The binder in these problems covers a mostly helical surface of an addiction module antidote protein from Alphaproteobacteria. Alanines, an isoleucine and a leucine form a nonpolar strip there, bordered by charged side chains and a short loop. The binder is a nanobody of 112 residues. Every structure and binding outcome here is computed, and none has been measured.

Target sequence: MAKDLASLFAFRDLRAYPLAAVHIIMATRLCILFGQAGRDPLPDLAVRMRSMDAARRVERLARAIQQDWPDPFLIHRPCSVRLTPDEALLGDLVVAAAQGDDATAITILRDMLPAETAQHLFESAIAATAAIQLAQCQPHRPSL

Starting nanobody: EVQLVESGGGLVQAGGSLRLSCVASGIDISGNLLAWYRQPPGNERDWVATIFYEIKFYADSVKGRFTVSRDNAKNTLYLQMNSLEPEDTATYYCWDEDDKIWGQGTLVTVSS

Co-folded model of the target and the binder:
Amino acid sequence: MAKDLASLFAFRDLRAYPLAAVHIIMATRLCILFGQAGRDPLPDLAVRMRSMDAARRVERLARAIQQDWPDPFLIHRPCSVRLTPDEALLGDLVVAAAQGDDATAITILRDMLPAETAQHLFESAIAATAAIQLAQCQPHRPSL
Amino acid sequence: EVQLVESGGGLVQAGGSLRLSCVASGIDISGNLLAWYRQPPGNERDWVATIFYEIKFYADSVKGRFTVSRDNAKNTLYLQMNSLEPEDTATYYCWDEDDKIWGQGTLVTVSS
């Protein structure tokens, strides 16, 4: 796995990431834990996101990560502010997606994944980020 | 059958402008996450812009020059391209993320 050695020596802190990345990392933790328990995470995600559409797009991203990540995606406990290296990469991917920085997003992913798979994950990250931003900016929008 | 059809491509001199259209048929795209991609000659397909309701994202290479928009009454996605550069030469495709369909593409050639 081609990871930055400097990031392995310094834990990344969830609180240093933008709100969309925080939501996506925490939602990914939930999706993985609920999957391990055989439970549907979608109702809890919909409450957290205040949007069923955002919940579905985030669940789709989490599922793609679980299917396509080269090793099992490592998570911290749901309430931990510390990030695993995998969670930090996901956070950096979301930041790049939110900024339209597709070159950085693809660079993050290409050392681990085939180009087509990396592009698919990038598309899913943009979709999830856009849906979270919409849900956070429109408080009169129905959550159901 | 669901179909996306791009139009508006052509030959334009550097510094010029073009407006691309992507008309959807067989589905209503008004709530969908839509994107533009482009494929330069001999290269892979690159992301250009995404729109979801009022949320818009742009690749760094086109920020400030390109504007994505939609007209839900016409079931159409647009890409307004200003200050065109030869590096913008590509076949432009629209993408519907919700339905997982690509358009057939429209060629844009920017001459210096």

Numbering runs sequentially along each chain, without an antibody scheme, and replacements are always in the binder. Initially, binder CDR2 lies along the nonpolar strip, framework Trp47 rests against target Phe122 and Ile126, and CDR3 residues Glu97 and Asp98 form salt bridges with target Arg60 and Arg57, respectively. Each mutant is made from the best design so far and compared with it.

Does binding survive Phe52Leu + Ile55Val + Lys100Gly intact?

Prediction: No, it weakens, and no reliable pose emerges. In the starting design, Phe52 and Ile55 both lie against target Ala130 and Leu134, and both become smaller here. Removing Lys100 could relieve repulsion from target Arg60, but any such benefit is not enough.

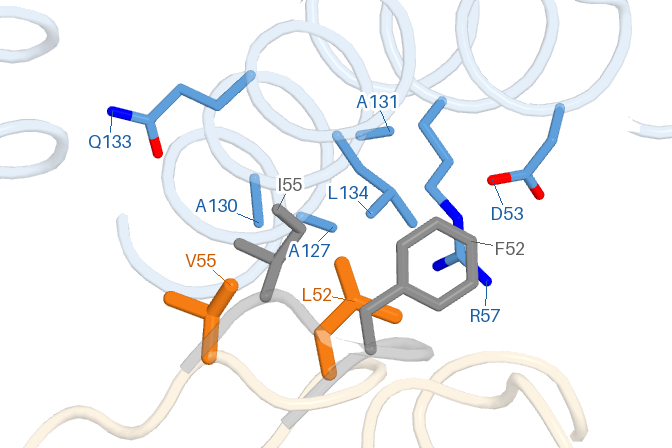
Phe52Leu + Ile55Val near target Arg57, Ala130 and Leu134, with old side chains gray, new ones orange and target residues blue. Each close-up shows one of several predicted models, with close polar atoms joined by dashes; the text counts only contacts that most of the models share.

A colleague thinks Phe52Lys + Glu54Val + Ala59Arg binds more poorly than the best design so far. Is that so?

Prediction: Yes, it binds more poorly, with no dependable pose. Lysine would bring a positive charge beside target Arg57 and the nonpolar strip, and valine cannot keep Glu54's hydrogen bond to target Gln138. Either might hurt, as might a long arginine where Ala59 only grazes the target's loop.

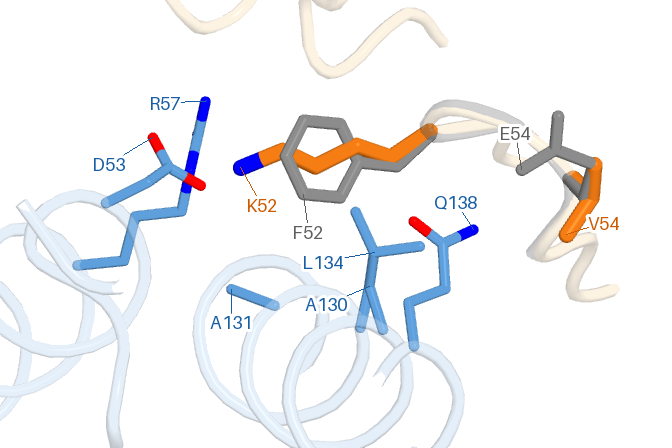
Phe52Lys + Glu54Val superimposed near target Arg57, Leu134 and Gln138.

We need a binder at least as good as the best design so far. Does Leu33Trp + Phe57Leu + Tyr58Arg clear that bar?

Prediction: No, it falls short and cannot be placed with confidence. Leu33 fits against target Arg57 and Ala127, where tryptophan may be too bulky. Phe57 spans five target residues, including Ile126 and Ala130, whereas Tyr58 is peripheral. The three effects cannot be separated.

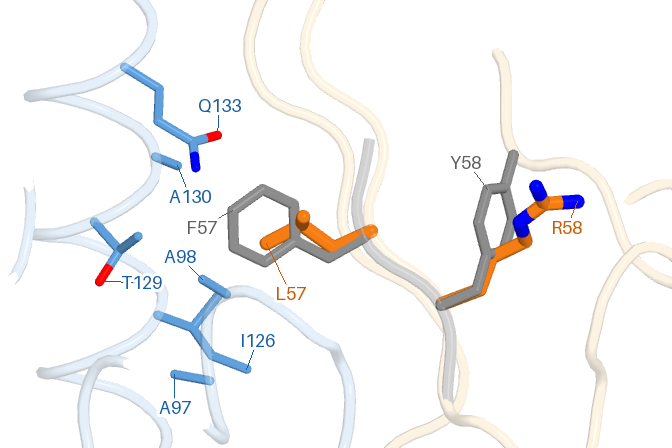
Phe57Leu + Tyr58Arg superimposed near target Ala98, Ile126 and Ala130.

Is binding preserved with Phe52Leu + Ile55Val + Phe57Leu?

Prediction: Yes, and it improves greatly, so this becomes the best design so far. Leu52 keeps target Ala130, Ala131 and Leu134 but leaves Arg57, Val55 keeps all of isoleucine's partners, and Leu57 retains only Ala130. Binder Glu54 now leans on target Leu134, while Tyr37's hydrogen bond to target Glu123, Glu97's salt bridge and Lys100's unfavorable approach to target Arg60 disappear.

These contacts do not readily explain the gain, though three smaller side chains may let CDR2 sit better against the helix. Each replacement has already appeared in a weaker mutant, so context seems to matter.

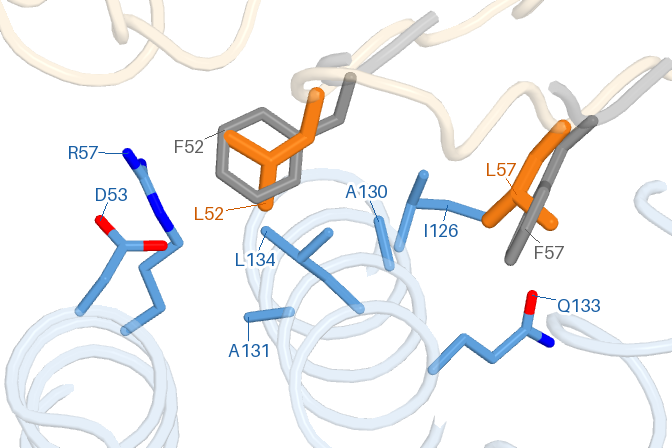
Phe52Leu + Phe57Leu near target Ile126, Ala130, Ala131 and Leu134.

Is it true that Glu54Ile + Ala59Asn + Trp95Asn binds more poorly than the best design so far?

Prediction: Yes, far more poorly, and its position is uncertain. Glu54 touches target Leu134, which isoleucine could plausibly do too. Ala59 and Trp95 only skim the target, so the contacts explain little. Losing the large tryptophan might unsettle the nanobody itself.

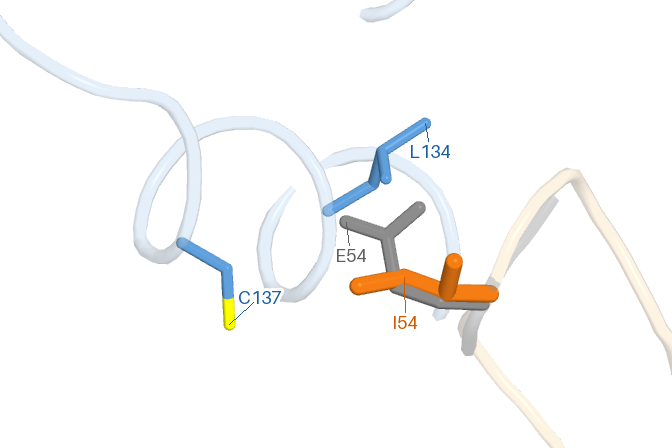
Glu54Ile superimposed near target Leu134 and Cys137.

Does Leu52Phe + Val55Ile + Glu97Phe at least match the best design so far?

Prediction: No, it falls far short, without a convincing pose. Two larger side chains return to the strip around target Ala130, and a ring replaces Glu97 beside target Ala127. Crowding is a plausible cause. Leu57 is still present, so it does not guarantee good binding.

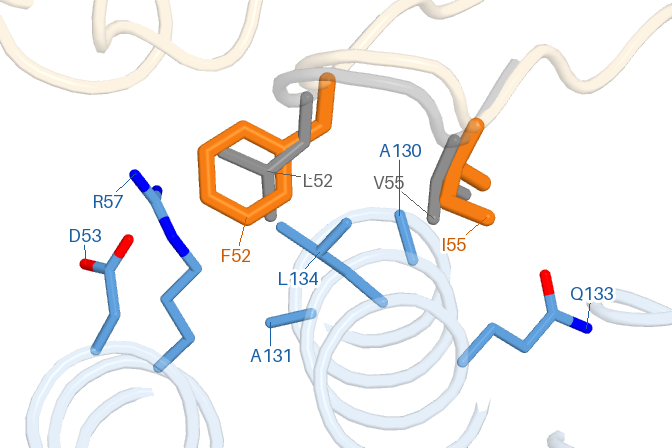
Leu52Phe + Val55Ile near target Ala130, Ala131 and Leu134.

Does binding come through Leu33Tyr + Glu54Asp + Leu57Lys unharmed?

Prediction: No, it weakens sharply and no pose is well supported. Lysine would put a charge where Leu57 meets the methyl group of target Ala130. Tyrosine adds bulk near target Arg57 and Ala127, and aspartate has less reach toward target Leu134. Any of these could contribute.

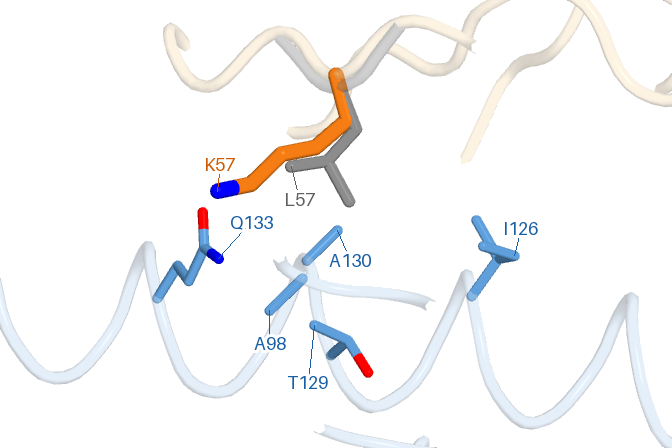
Leu57Lys superimposed near target Ile126, Thr129 and Ala130.

A colleague suspects that Tyr53Gln + Lys56Ile + Glu97Leu is a poorer binder than the best design so far. Do you agree?

Prediction: No, it binds more strongly, and all three replacements are carried forward. Gln53 touches target Leu134 as tyrosine did, while position 56 has no lasting contact before or after. Position 97 shifts from target Ala127 to Glu123, where a neutral leucine may suit better than another negative charge. Binder Tyr37 gains hydrogen bonds to target Gln119 and Glu123, and Leu57 reaches target Ile126. The credit belongs to the combination.

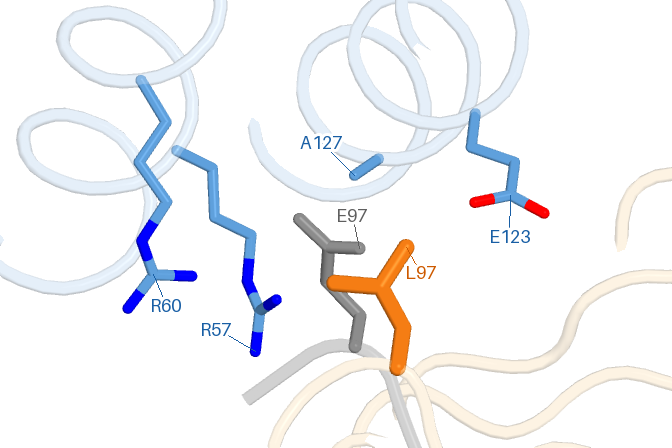
Glu97Leu near target Arg60, Glu123 and Ala127.

Does Leu52Phe + Leu57Asp + Asp99Glu meet the standard of the best design so far?

Prediction: No, it falls well below, and the binder adopts a different pose. Phe52 moves to target Met26 and Pro78. Asp57 forms a salt bridge with target Arg77, and Glu99, at a position previously without steady contact, forms one with target Arg50. An aspartate probably suits the original site beside target Ile126 and Ala130 poorly, and new salt bridges elsewhere do not compensate.

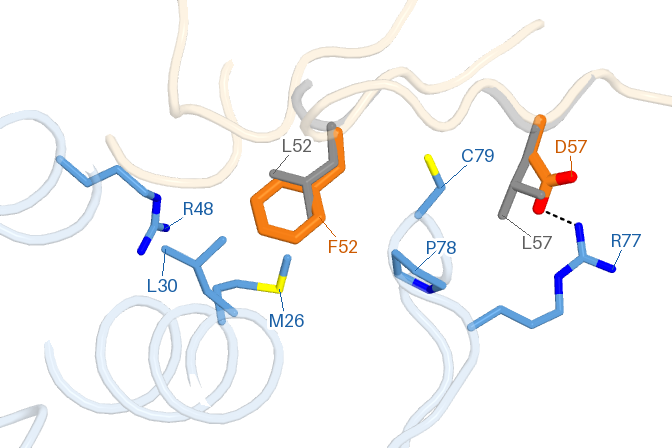
Leu52Phe + Leu57Asp superimposed near target Met26, Arg77, Pro78 and Cys79.

Does binding withstand Leu52Ile + Val55Tyr + Leu97His?

Prediction: No, it weakens greatly, leaving the pose unresolved. Leu52 lies against target Arg57, Ala130, Ala131 and Leu134, and isoleucine changes its branching. Tyrosine may overfill Val55's place by target Gln133 and Leu134, while histidine brings a polar ring to Leu97's contact with target Glu123.

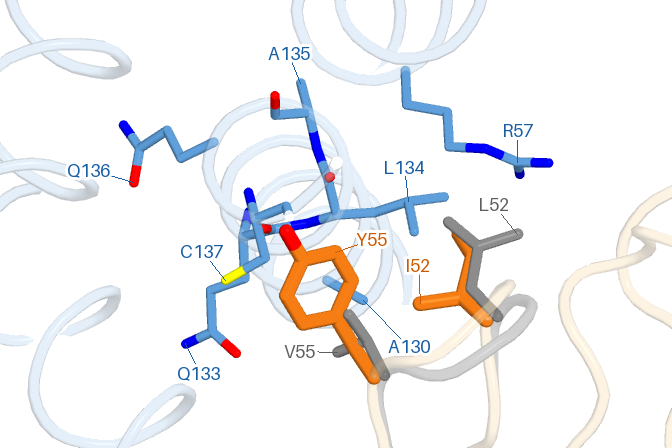
Leu52Ile + Val55Tyr superimposed near target Ala130, Gln133 and Leu134.

Is a colleague justified in expecting Leu52Met + Tyr58Ile + Ala59Thr to bind more poorly than the best design so far?

Prediction: Yes, binding is weaker. Met52 keeps target Ala130, Ala131 and Leu134 but loses Arg57, and position 58 remains marginal. Thr59 adds a hydrogen bond to target Asp102, and Leu57 picks up target Ala98 and Thr129. These added contacts do not account for the decline.

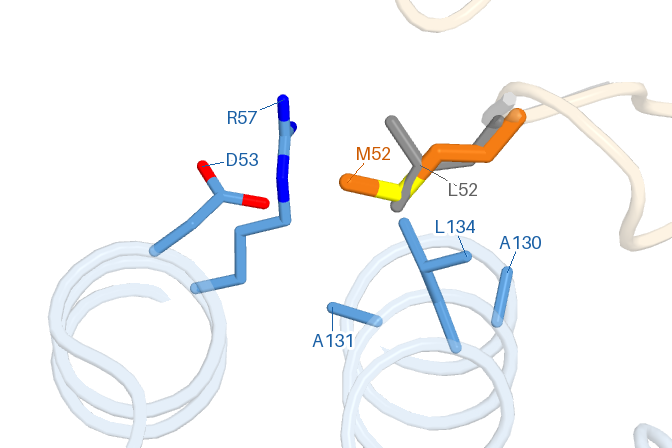
Leu52Met near target Arg57, Ala130, Ala131 and Leu134.

Is Gly31Asn + Leu52Met + Leu97Phe at least as good as the best design so far?

Prediction: No, it is far weaker, although the contacts change too little to show why. Asn31 loses glycine's light touch on target Arg57, Met52 again misses that arginine, and Phe97 meets target Glu123 as leucine did. The drop exceeds that of the previous methionine mutant, suggesting that the accompanying replacements matter.

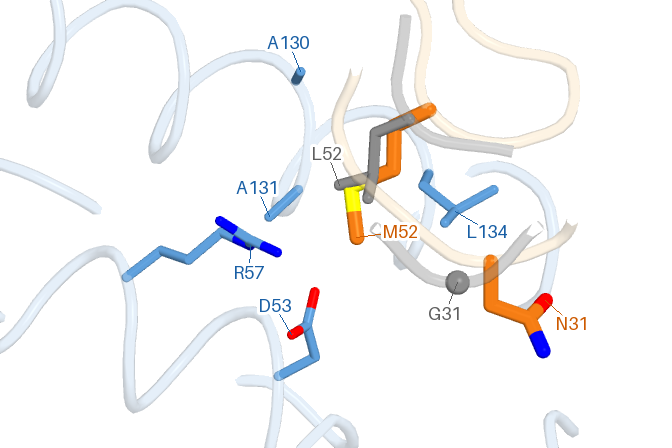
Leu52Met + Gly31Asn near target Asp53, Arg57 and Leu134.

Does binding survive Leu33Arg + Val55Met + Leu57Trp intact?

Prediction: No, it weakens severely, and no trustworthy pose is found. Arginine at 33 would face the like charge of target Arg57. Methionine and tryptophan enlarge two side chains that both rest on target Ala130, so repulsion and crowding are both possible.

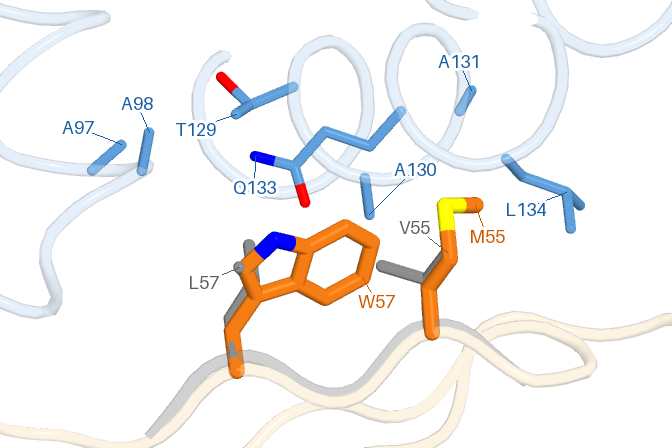
Leu57Trp + Val55Met superimposed near target Thr129, Ala130 and Leu134.

Is it true that Leu52Met + Gln53Phe + Leu57Ile binds more poorly than the best design so far?

Prediction: Yes, much more poorly, with no settled placement. Methionine at 52 allowed a pose in two earlier mutants, which casts suspicion on its companions. Phenylalanine replaces a polar contact with target Leu134, although tyrosine was accommodated there. Isoleucine branches closer to the backbone and may fit target Ile126 and Ala130 less well.

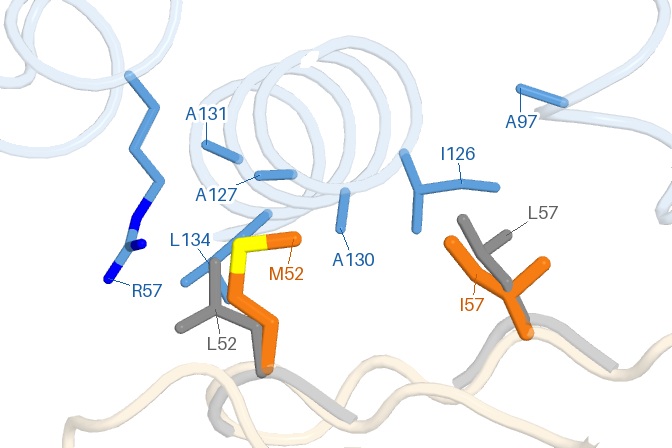
Leu52Met + Leu57Ile superimposed near target Ile126, Ala130 and Leu134.

Does Leu52Lys + Ile56Ala + Leu57Phe clear the bar set by the best design so far?

Prediction: No, it misses by a wide margin and lacks a reliable pose. Lysine again brings charge to the nonpolar strip near target Arg57, and a ring returns above target Ala130. Ile56 has no steady target contact, so any effect of trimming it is probably indirect.

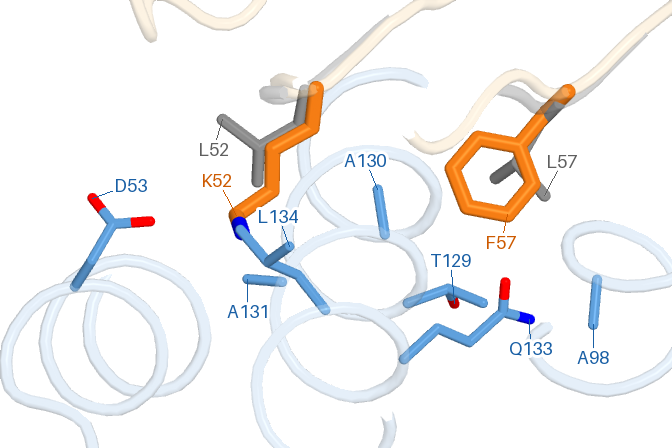
Leu57Phe + Leu52Lys superimposed near target Thr129, Ala130 and Leu134.

Is binding preserved with Gly31Gln + Leu57Val + Ala59Asn?

Prediction: No, it weakens greatly, and the pose is in doubt. Valine may be too short to span target Ile126 and Ala130 as Leu57 does. Gly31 and Ala59 only brush target Arg57 and the loop around target Gly100, respectively, but may leave little room for amide side chains.

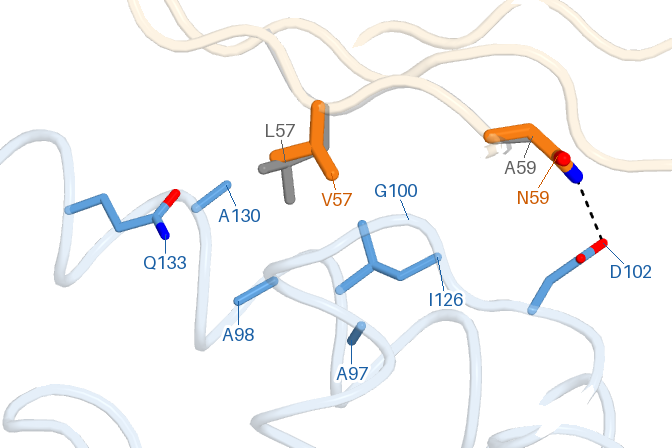
Leu57Val + Ala59Asn near target Gly100, Asp102, Ile126 and Ala130.

The best design overall carries Phe52Leu + Tyr53Gln + Ile55Val + Lys56Ile + Phe57Leu + Glu97Leu. It is predicted to bind far better than the start, through a confidently modelled interface.

Final nanobody: EVQLVESGGGLVQAGGSLRLSCVASGIDISGNLLAWYRQPPGNERDWVATILQEVILYADSVKGRFTVSRDNAKNTLYLQMNSLEPEDTATYYCWDLDDKIWGQGTLVTVSS

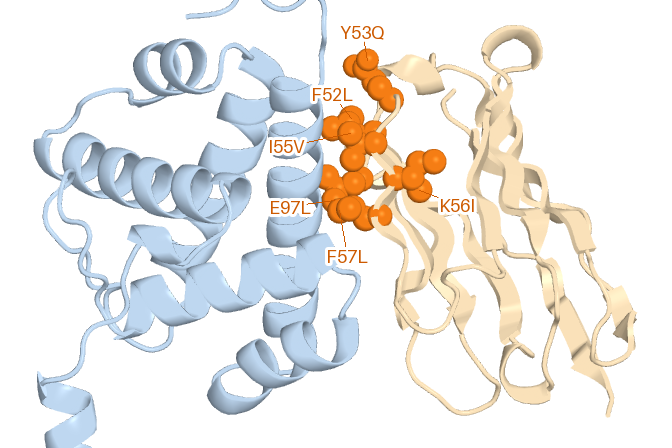
The whole final complex, with the target pale blue, the binder pale orange and side chains that differ from the start as orange spheres.

For this target, the predictions favor modest aliphatic side chains over the strip formed by its Ile126, Ala130, Ala131 and Leu134. Binder Leu52, Val55 and Leu57 cover it as a set, with Gln53 and Glu54 beside target Leu134. Binder Leu33 meets target Arg57 and Ala127, neutral Leu97 meets target Glu123, and the ring of Trp47 covers target Phe122 and Ile126.

Polar contacts surround this core in the favored model. Binder Tyr37 hydrogen-bonds to target Gln119 and Glu123, Glu54 to target Gln138, and Asp60 and Lys63 to the backbone of the target's loop. Binder Asp98 and Glu44 pair with target Arg57 and Arg110, respectively. Most of these binder positions were never varied, so their importance is inferred from the structure.

The predictions disfavor mutants with charge or aromatic bulk at binder positions 52 and 57, or larger side chains at 33 and 55. Even mutants with conservative exchanges for the two CDR2 leucines fare worse. Because the replacements always come in groups, these preferences are tentative for any single position, but together they favor a well-fitting nonpolar core over simply adding contacts.